Side-chain replacements in a nanobody against a secreted protein

The target was a secreted protein, possibly a single domain of a larger chain. Its binding site combined a tryptophan-rich helical face with a neighbouring strand, and the binder was a 118-residue nanobody.

Target sequence: MHDEFLCHVTAYGTCGGRRIGVPLGTYRAPTLALALWWLRDRASWIAERLDPHPEAEHFPPSALVPVAATVPDVPTVLRTWCGDARQQELVAEQLAAGRLIRIATSDDTTEYELLAESIDAMRMQRTIPALVVPVA

Starting nanobody: QVQLVESGGGLVQPGGSLRLSCVASGFTISDYMMNWFRQAPGKEREFVAGVGTSPSDTYYADSVKGRFTVSRDDAKNTVYLQMNSLKPEDTGVYYCKRLDFDGDLDLWGQGTQVTVSS

This is the structural model for those sequences.
């Protein structure tokens, strides 16, 4: 048969000095393209929950809290990754080569981690992801 | 009770059109990616088309691109599959599927039969 891809989305926080992960979703994708499409949709969904668009009807633009320049902006990082065709091509190439893909970004309280891996390739050898999405 | 109910299947001649509907109850579809799969006799279920949580975010199997259009109407809690230029190889049971973000709890409908035959 054809290769499948296992995808995970997890939010990590700290509780009592311990790193606690809360699973946000898992997907066994039948193709590489569907795996990446699922990850982009989940990234966009997280970004929308954290930072409703400036045109959101229930949030006037002046009511939105500005993010300080020195604090990572999770919504911006995730939205940038979703829209960056070059990064998407690089991730696709690495995933097709059998590498574990890890996109992670964090704010002051929570790290969001999106993972994808080829099931066939990962059964043979597990590899640290070749690509990590930069924190803005 | 959480469920998906497909409708709109039937018998149609090659070149014809059908519109499938998938009505969700017991939950709202707005937070979920929604997919269509199909299964021909003796074959595995295969992906046909999907719409992400944003209505403009759609994806199609190569075999149906340009002929099928998937859409969602979150106000009606319904997903649609417009199927044009139907071919005999499109014959099968069409299933609606919810992709779960919050626990990997996939939900499938019961399916609706589509038969393309002269």

Numbering ran sequentially along each chain, without an antibody scheme. All structures and changes in binding were computed, and none was measured in the laboratory. Each round introduced several replacements into the parent, the best nanobody so far, so their individual effects could only be inferred.

In round 1, the G52A/S54G/D57S/D104S variant's affinity was estimated to be far below the parent's. No reliable pose emerged. In CDR2, D57 had hydrogen-bonded to and rested against target W37, close to the like charge of target D41. Serine removed that charge but may have been too short to keep the contact.

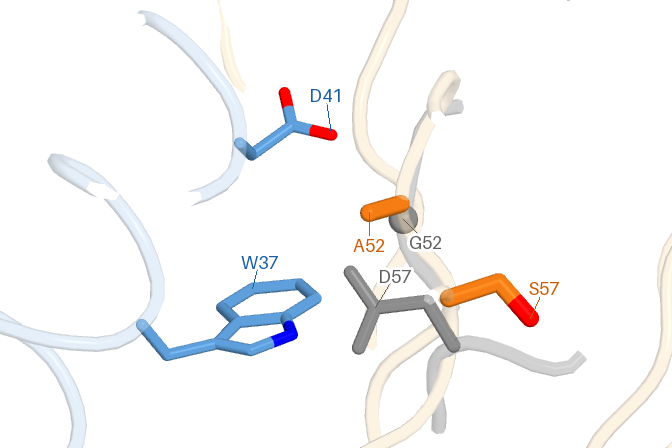
D57S and G52A beside target W37 and D41, with old side chains gray, new ones orange and target residues blue. Here and below, any dashes link polar atoms that lie close in one sampled model; the description keeps to bonds found in a majority of the models.

According to the prediction, N35R/Y59R/L99Y/D104M made the binder much worse at holding the target in round 2, leaving its placement uncertain. CDR2 residue Y59 had covered target A33, L34 and W37, a nonpolar patch probably ill suited to arginine.

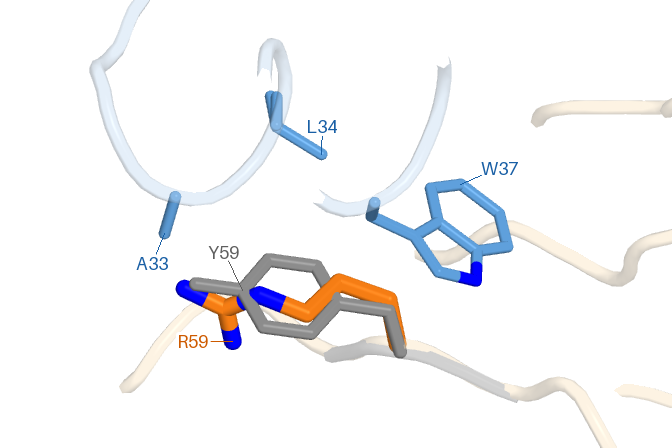
Y59R overlaid on the parent's pose, near target A33, L34 and W37.

In round 3, D31Y/V51P/F101V/D104Q produced a large loss in predicted binding, with no dependable pose. D31 in CDR1 and F101 in CDR3 had both leaned on target W45, and D31 had also hydrogen-bonded to it. Valine offered much less surface than phenylalanine for covering that ring.

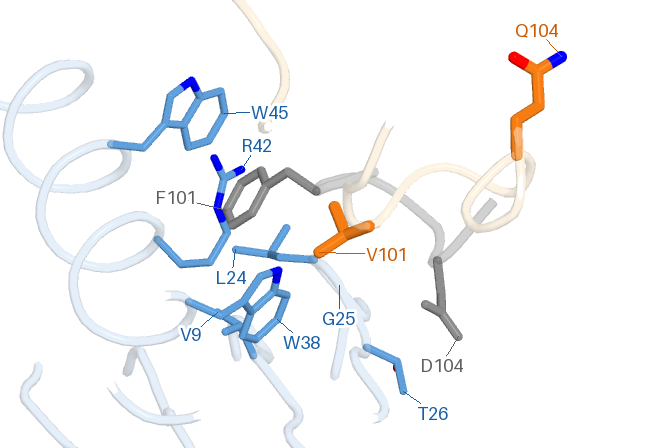
F101V and D104Q overlaid on the parent's pose, with target L24, G25 and W45.

For D31N/T53P/S54G/D104L, in round 4, estimated affinity fell well below the parent's, and the complex was unresolved. T53 in CDR2 had hydrogen-bonded to target D41 through both backbone and side chain. Proline, lacking an amide hydrogen and a hydroxyl, could donate neither bond.

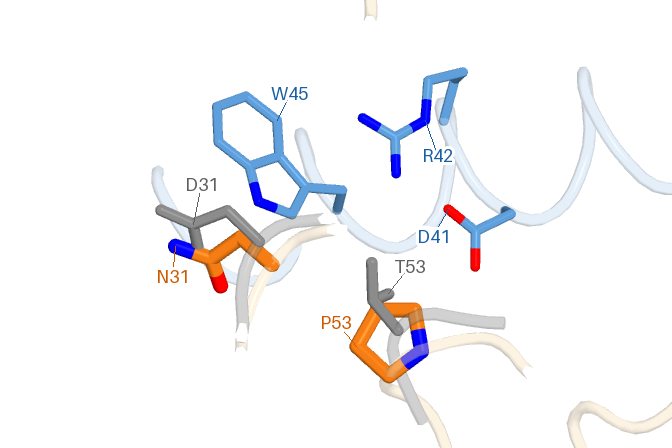
T53P and D31N overlaid on the parent's pose, near target D41, R42 and W45.

Round 5 introduced I29V/T53S/P55G/G103F, which was predicted to hold the target far less well. No trustworthy pose was found. Serine retained the hydroxyl that had served target D41, and the other three positions had made no stable contact, so the contacts did not explain the result.

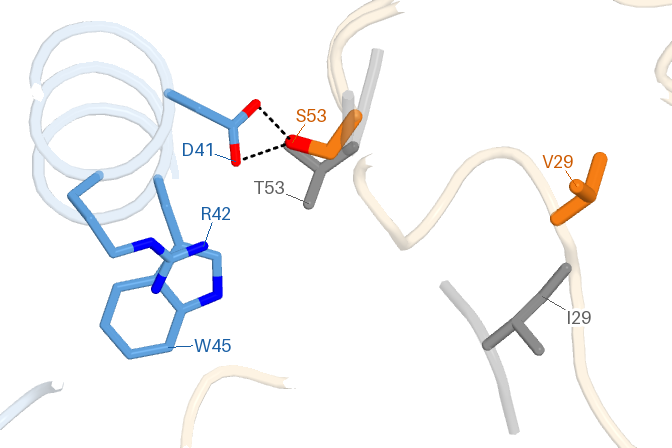
T53S and I29V with target D41, R42 and W45.

In round 6, S54I/Y59W/L99P/D100S produced a gain in predicted binding and became the parent. W59 covered target A33, L34 and W37 with a larger ring, P99 kept leucine's contacts with target Y27 and W38, and I54 only grazed target D41. Whereas D100 had merely brushed the strand, S100 lay against target T26 and formed a backbone-to-backbone hydrogen bond with it. Binder N35 and K97 also gained hydrogen bonds, to target Y27 and the backbone of target R28 respectively. Closer engagement of the strand plausibly contributed.

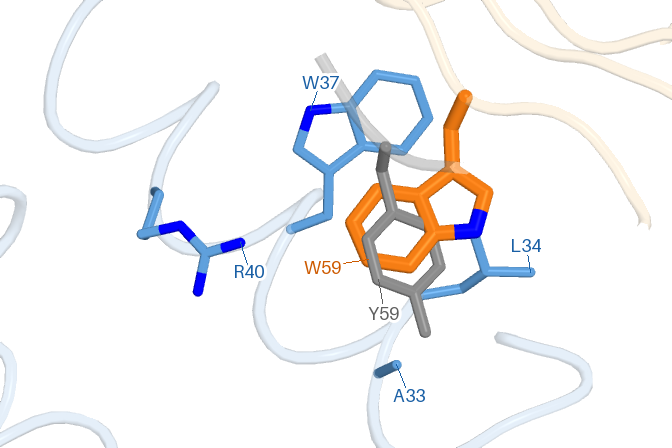
Y59W beside target A33, L34, W37 and R40.

The T53V/I54R/T58V/P99I variant of round 7 had a far lower estimated affinity than this parent and could not be placed reliably. Valine resembled threonine in shape but lacked the hydroxyl that bonded to target D41, while isoleucine released the backbone constraint of P99.

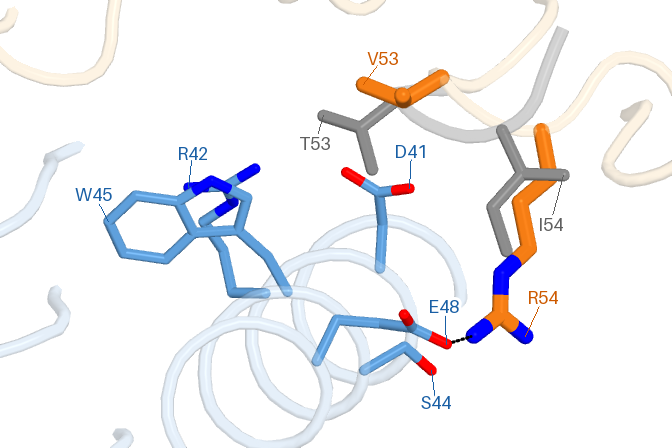
T53V and I54R near target D41, R42, W45 and E48.

According to the prediction, G50S/G103I/D104N/L105F greatly weakened the binder's hold in round 8, and no clear pose remained. G50 had skimmed target W37 and G103 target T26, while the other two had no lasting contacts. A side chain at CDR2 position 50 may have crowded the tryptophan.

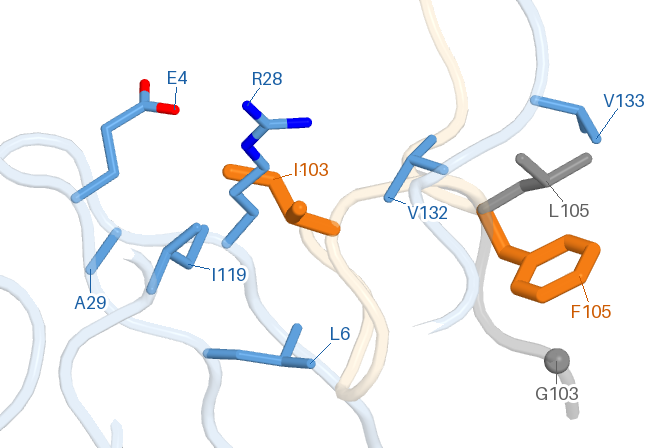
G103I and L105F overlaid on the parent's pose, with target E4, L6 and R28.

Introduced in round 9, G50L/W59Y/K97Q/P99Y caused a steep loss in computed binding, again without a credible pose. Tyrosine at 59 had already fitted the starting interface. Likelier causes were bulk at position 50, a large ring replacing P99 against target Y27 and W38, or disruption of K97's bond to target R28.

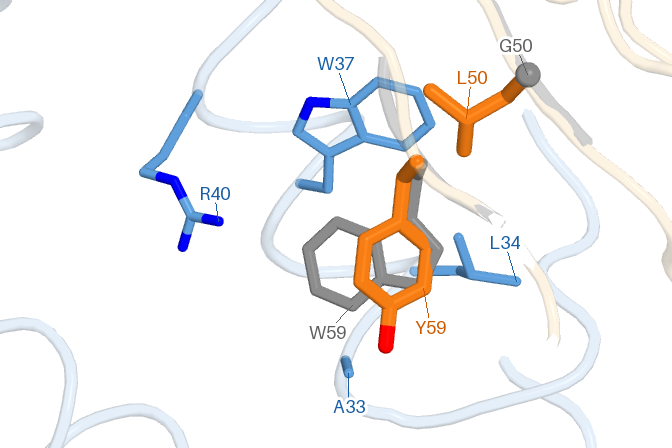
W59Y and G50L overlaid on the parent's pose, near target A33, L34 and W37.

In round 10, the affinity of K97L/D102E/G103F was estimated to exceed the parent's, and it was carried forward. CDR3 positions 102 and 103 had only brushed the target. Now E102 made a backbone-to-backbone hydrogen bond with target P23, and F103 rested on that proline, a favorable pairing of rings. Binder F101 gained contact with target W45, and S100 another hydrogen bond to target T26. These gains apparently outweighed the loss of K97's bond to target R28 and some packing by P99 and S100. G103F had also been present in round 5, so its value may have depended on context.

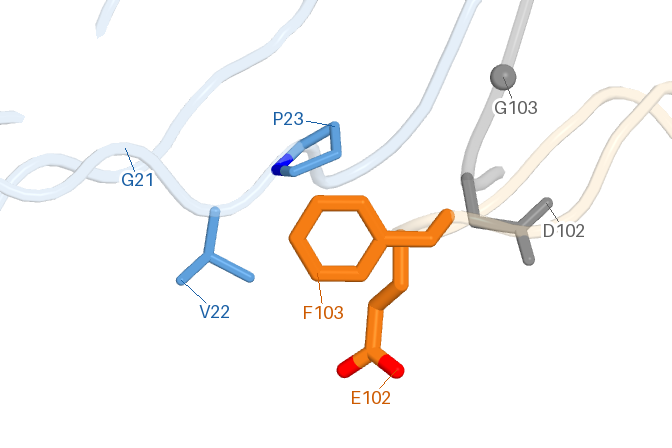
D102E and G103F beside target G21, V22 and P23.

D31E/L97V/S100R, in round 11, was predicted to make the binder much worse at holding the target, and its pose was indeterminate. S100 had been doubly hydrogen-bonded to the backbone of target T26, where arginine may have been too large. The longer glutamate may also have disturbed D31's bonds to target R42 and W45.

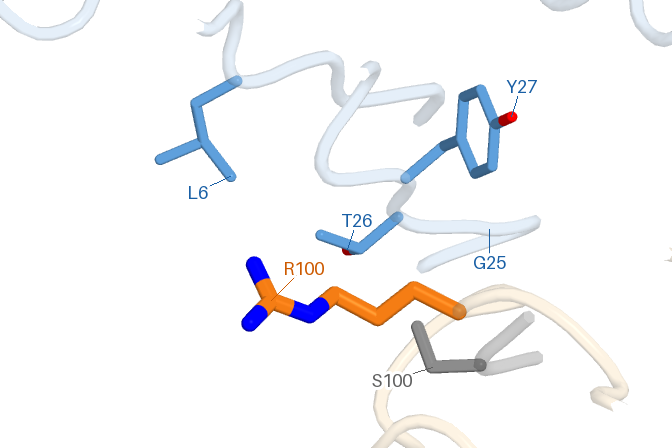
S100R overlaid on the parent's pose, near target G25, T26 and Y27.

In round 12, D31Y/D57M/W59M/F101W brought a large drop in modelled binding. Y31 lost aspartate's contacts with target W45, and M57 lost the hydrogen bond to target W37, although M59 still covered its patch. W101 reached further, adding target V9, G25, R42 and I46. Binder E102 gained a salt bridge with target R49, but both it and F103 left target P23 for adjacent residues. The additional contacts apparently did not compensate for the lost bonds and shifted loop.

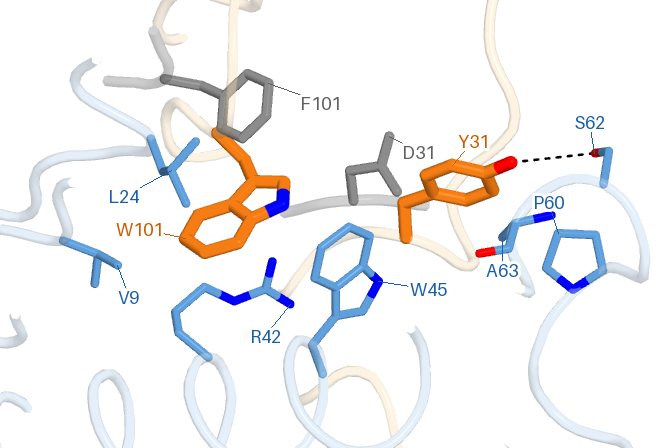
F101W and D31Y with target V9, L24, R42, W45 and P60.

The Y32N/T53S/P55G/L105D variant of round 13 was estimated to bind more tightly than the parent, which it succeeded. S53 gave up threonine's packing on target D41 but kept both hydrogen bonds and added one to target R42. N32 scarcely reached the target, and G55 and D105 made no stable contact. Nearby, binder I54 settled against target S44 and W45, M33 shifted from target D41 to Y27, and D57 no longer lay near the charge of target D41, though S100 lost one hydrogen bond. CDR2 seemed to have reseated on the helix. Since T53S and P55G had also featured in round 5, any benefit from them probably depended on the surrounding sequence.

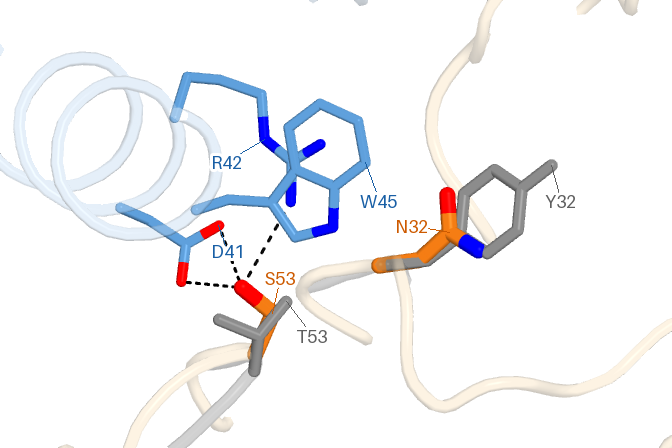
T53S and Y32N near target D41, R42 and W45.

According to the prediction, G52S/I54L/P99G/F101I left the binder far poorer at holding the target in round 14. L54 preserved isoleucine's contacts, and S52 remained marginal. However, I101 lost the packing on target L24 and W45, G99 exchanged contact with target Y27 for a backbone hydrogen bond to target W38, and binder S100 lost its grip on target T26. A smaller side chain and a more flexible backbone probably loosened CDR3.

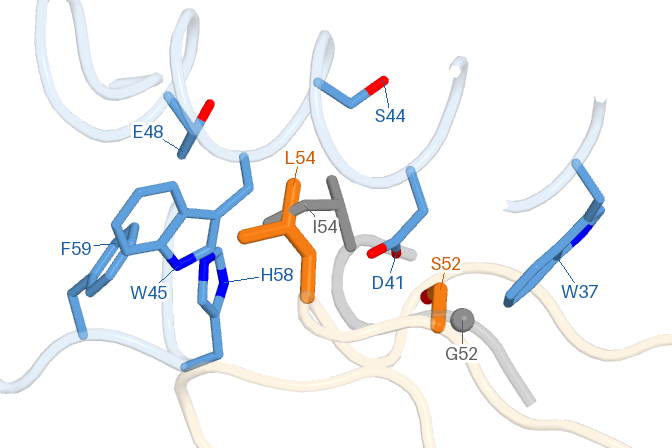
I54L and G52S with target W37, D41, S44, W45 and E48.

In round 15, G50P/V51P/P99S/E102D produced a large predicted loss in binding and no convincing pose. Consecutive prolines could have distorted the start of CDR2 beside target W37. The other replacements altered the residues contacting target Y27 and P23.

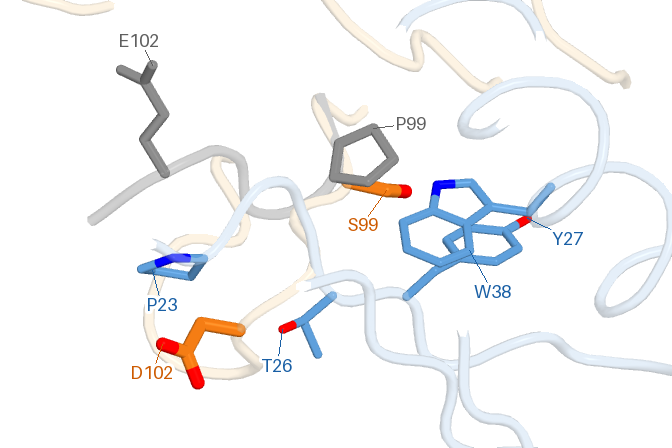
P99S and E102D overlaid on the parent's pose, near target P23, T26 and Y27.

Estimated affinity for D31G/F101Y/E102D, in round 16, was much lower than the parent's. G31 kept the backbone bond to target R42 but lost aspartate's contacts with target W45 and salt bridge with target R49. Y101 bonded to the backbone of target G25 instead of packing on target L24 and W45, and D102 lost the bond to target P23. Losing two partners of target W45 was a plausible cause.

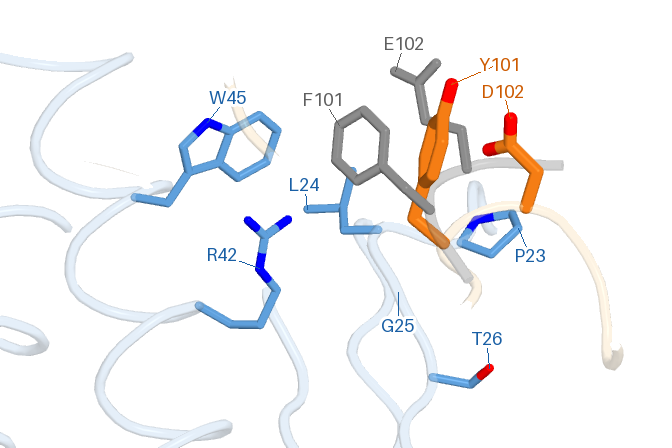
F101Y and E102D with target P23, L24, G25 and W45.

In round 17, G50F/P99V/D106Q was predicted to weaken the hold severely, leaving no reliable pose. Phenylalanine may not have fitted where G50 skimmed target W37. Valine replaced the proline lying on target Y27, whereas D106 had only grazed target T26.

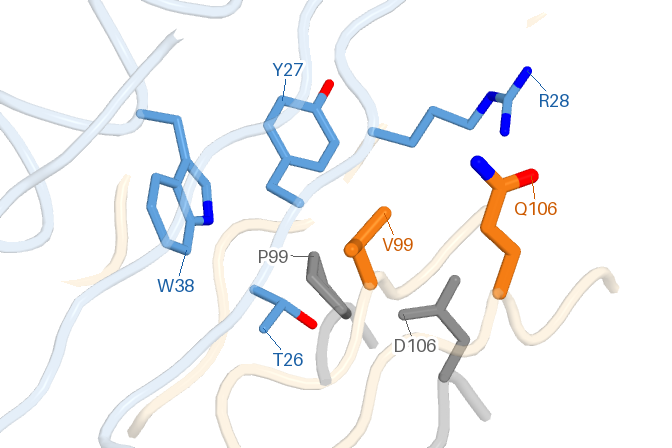
P99V and D106Q near target T26, Y27, R28 and W38.

The best design was therefore that of round 13, which combined the replacements of rounds 6, 10 and 13. It had a confidently modelled interface and far stronger predicted binding than the starting nanobody.

Final nanobody: QVQLVESGGGLVQPGGSLRLSCVASGFTISDNMMNWFRQAPGKEREFVAGVGSIGSDTWYADSVKGRFTVSRDDAKNTVYLQMNSLKPEDTGVYYCLRPSFEFDDDLWGQGTQVTVSS

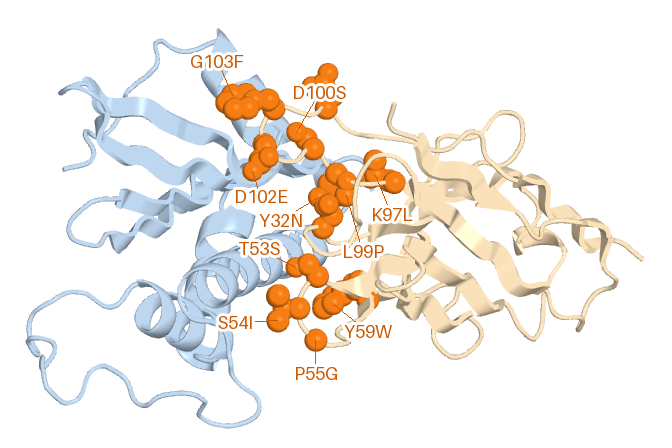
The final complex, with the target pale blue, the binder pale orange and side chains differing from the start as orange spheres.

Overall, the predictions favored a binder that engaged helix and strand together. Along the helix, they favored an aromatic residue at binder position 59 over target A33, L34 and W37, supported by binder M33 and framework F47. They also favored a small hydroxyl side chain at 53 for target D41, and an aliphatic one at 54. Target W45 was best served by binder D31, which also paired with target R49, and F101. Along the strand, the preferred CDR3 placed P99 on target Y27, bonded through the backbones of S100 and E102 to target T26 and P23, and laid F103 on target P23.

The changes to avoid appeared to be adding a side chain at binder G50 or G52, removing the hydroxyl at 53, and replacing D31, P99 or F101. Every variant containing such a change was predicted to bind far worse, although none tested it alone.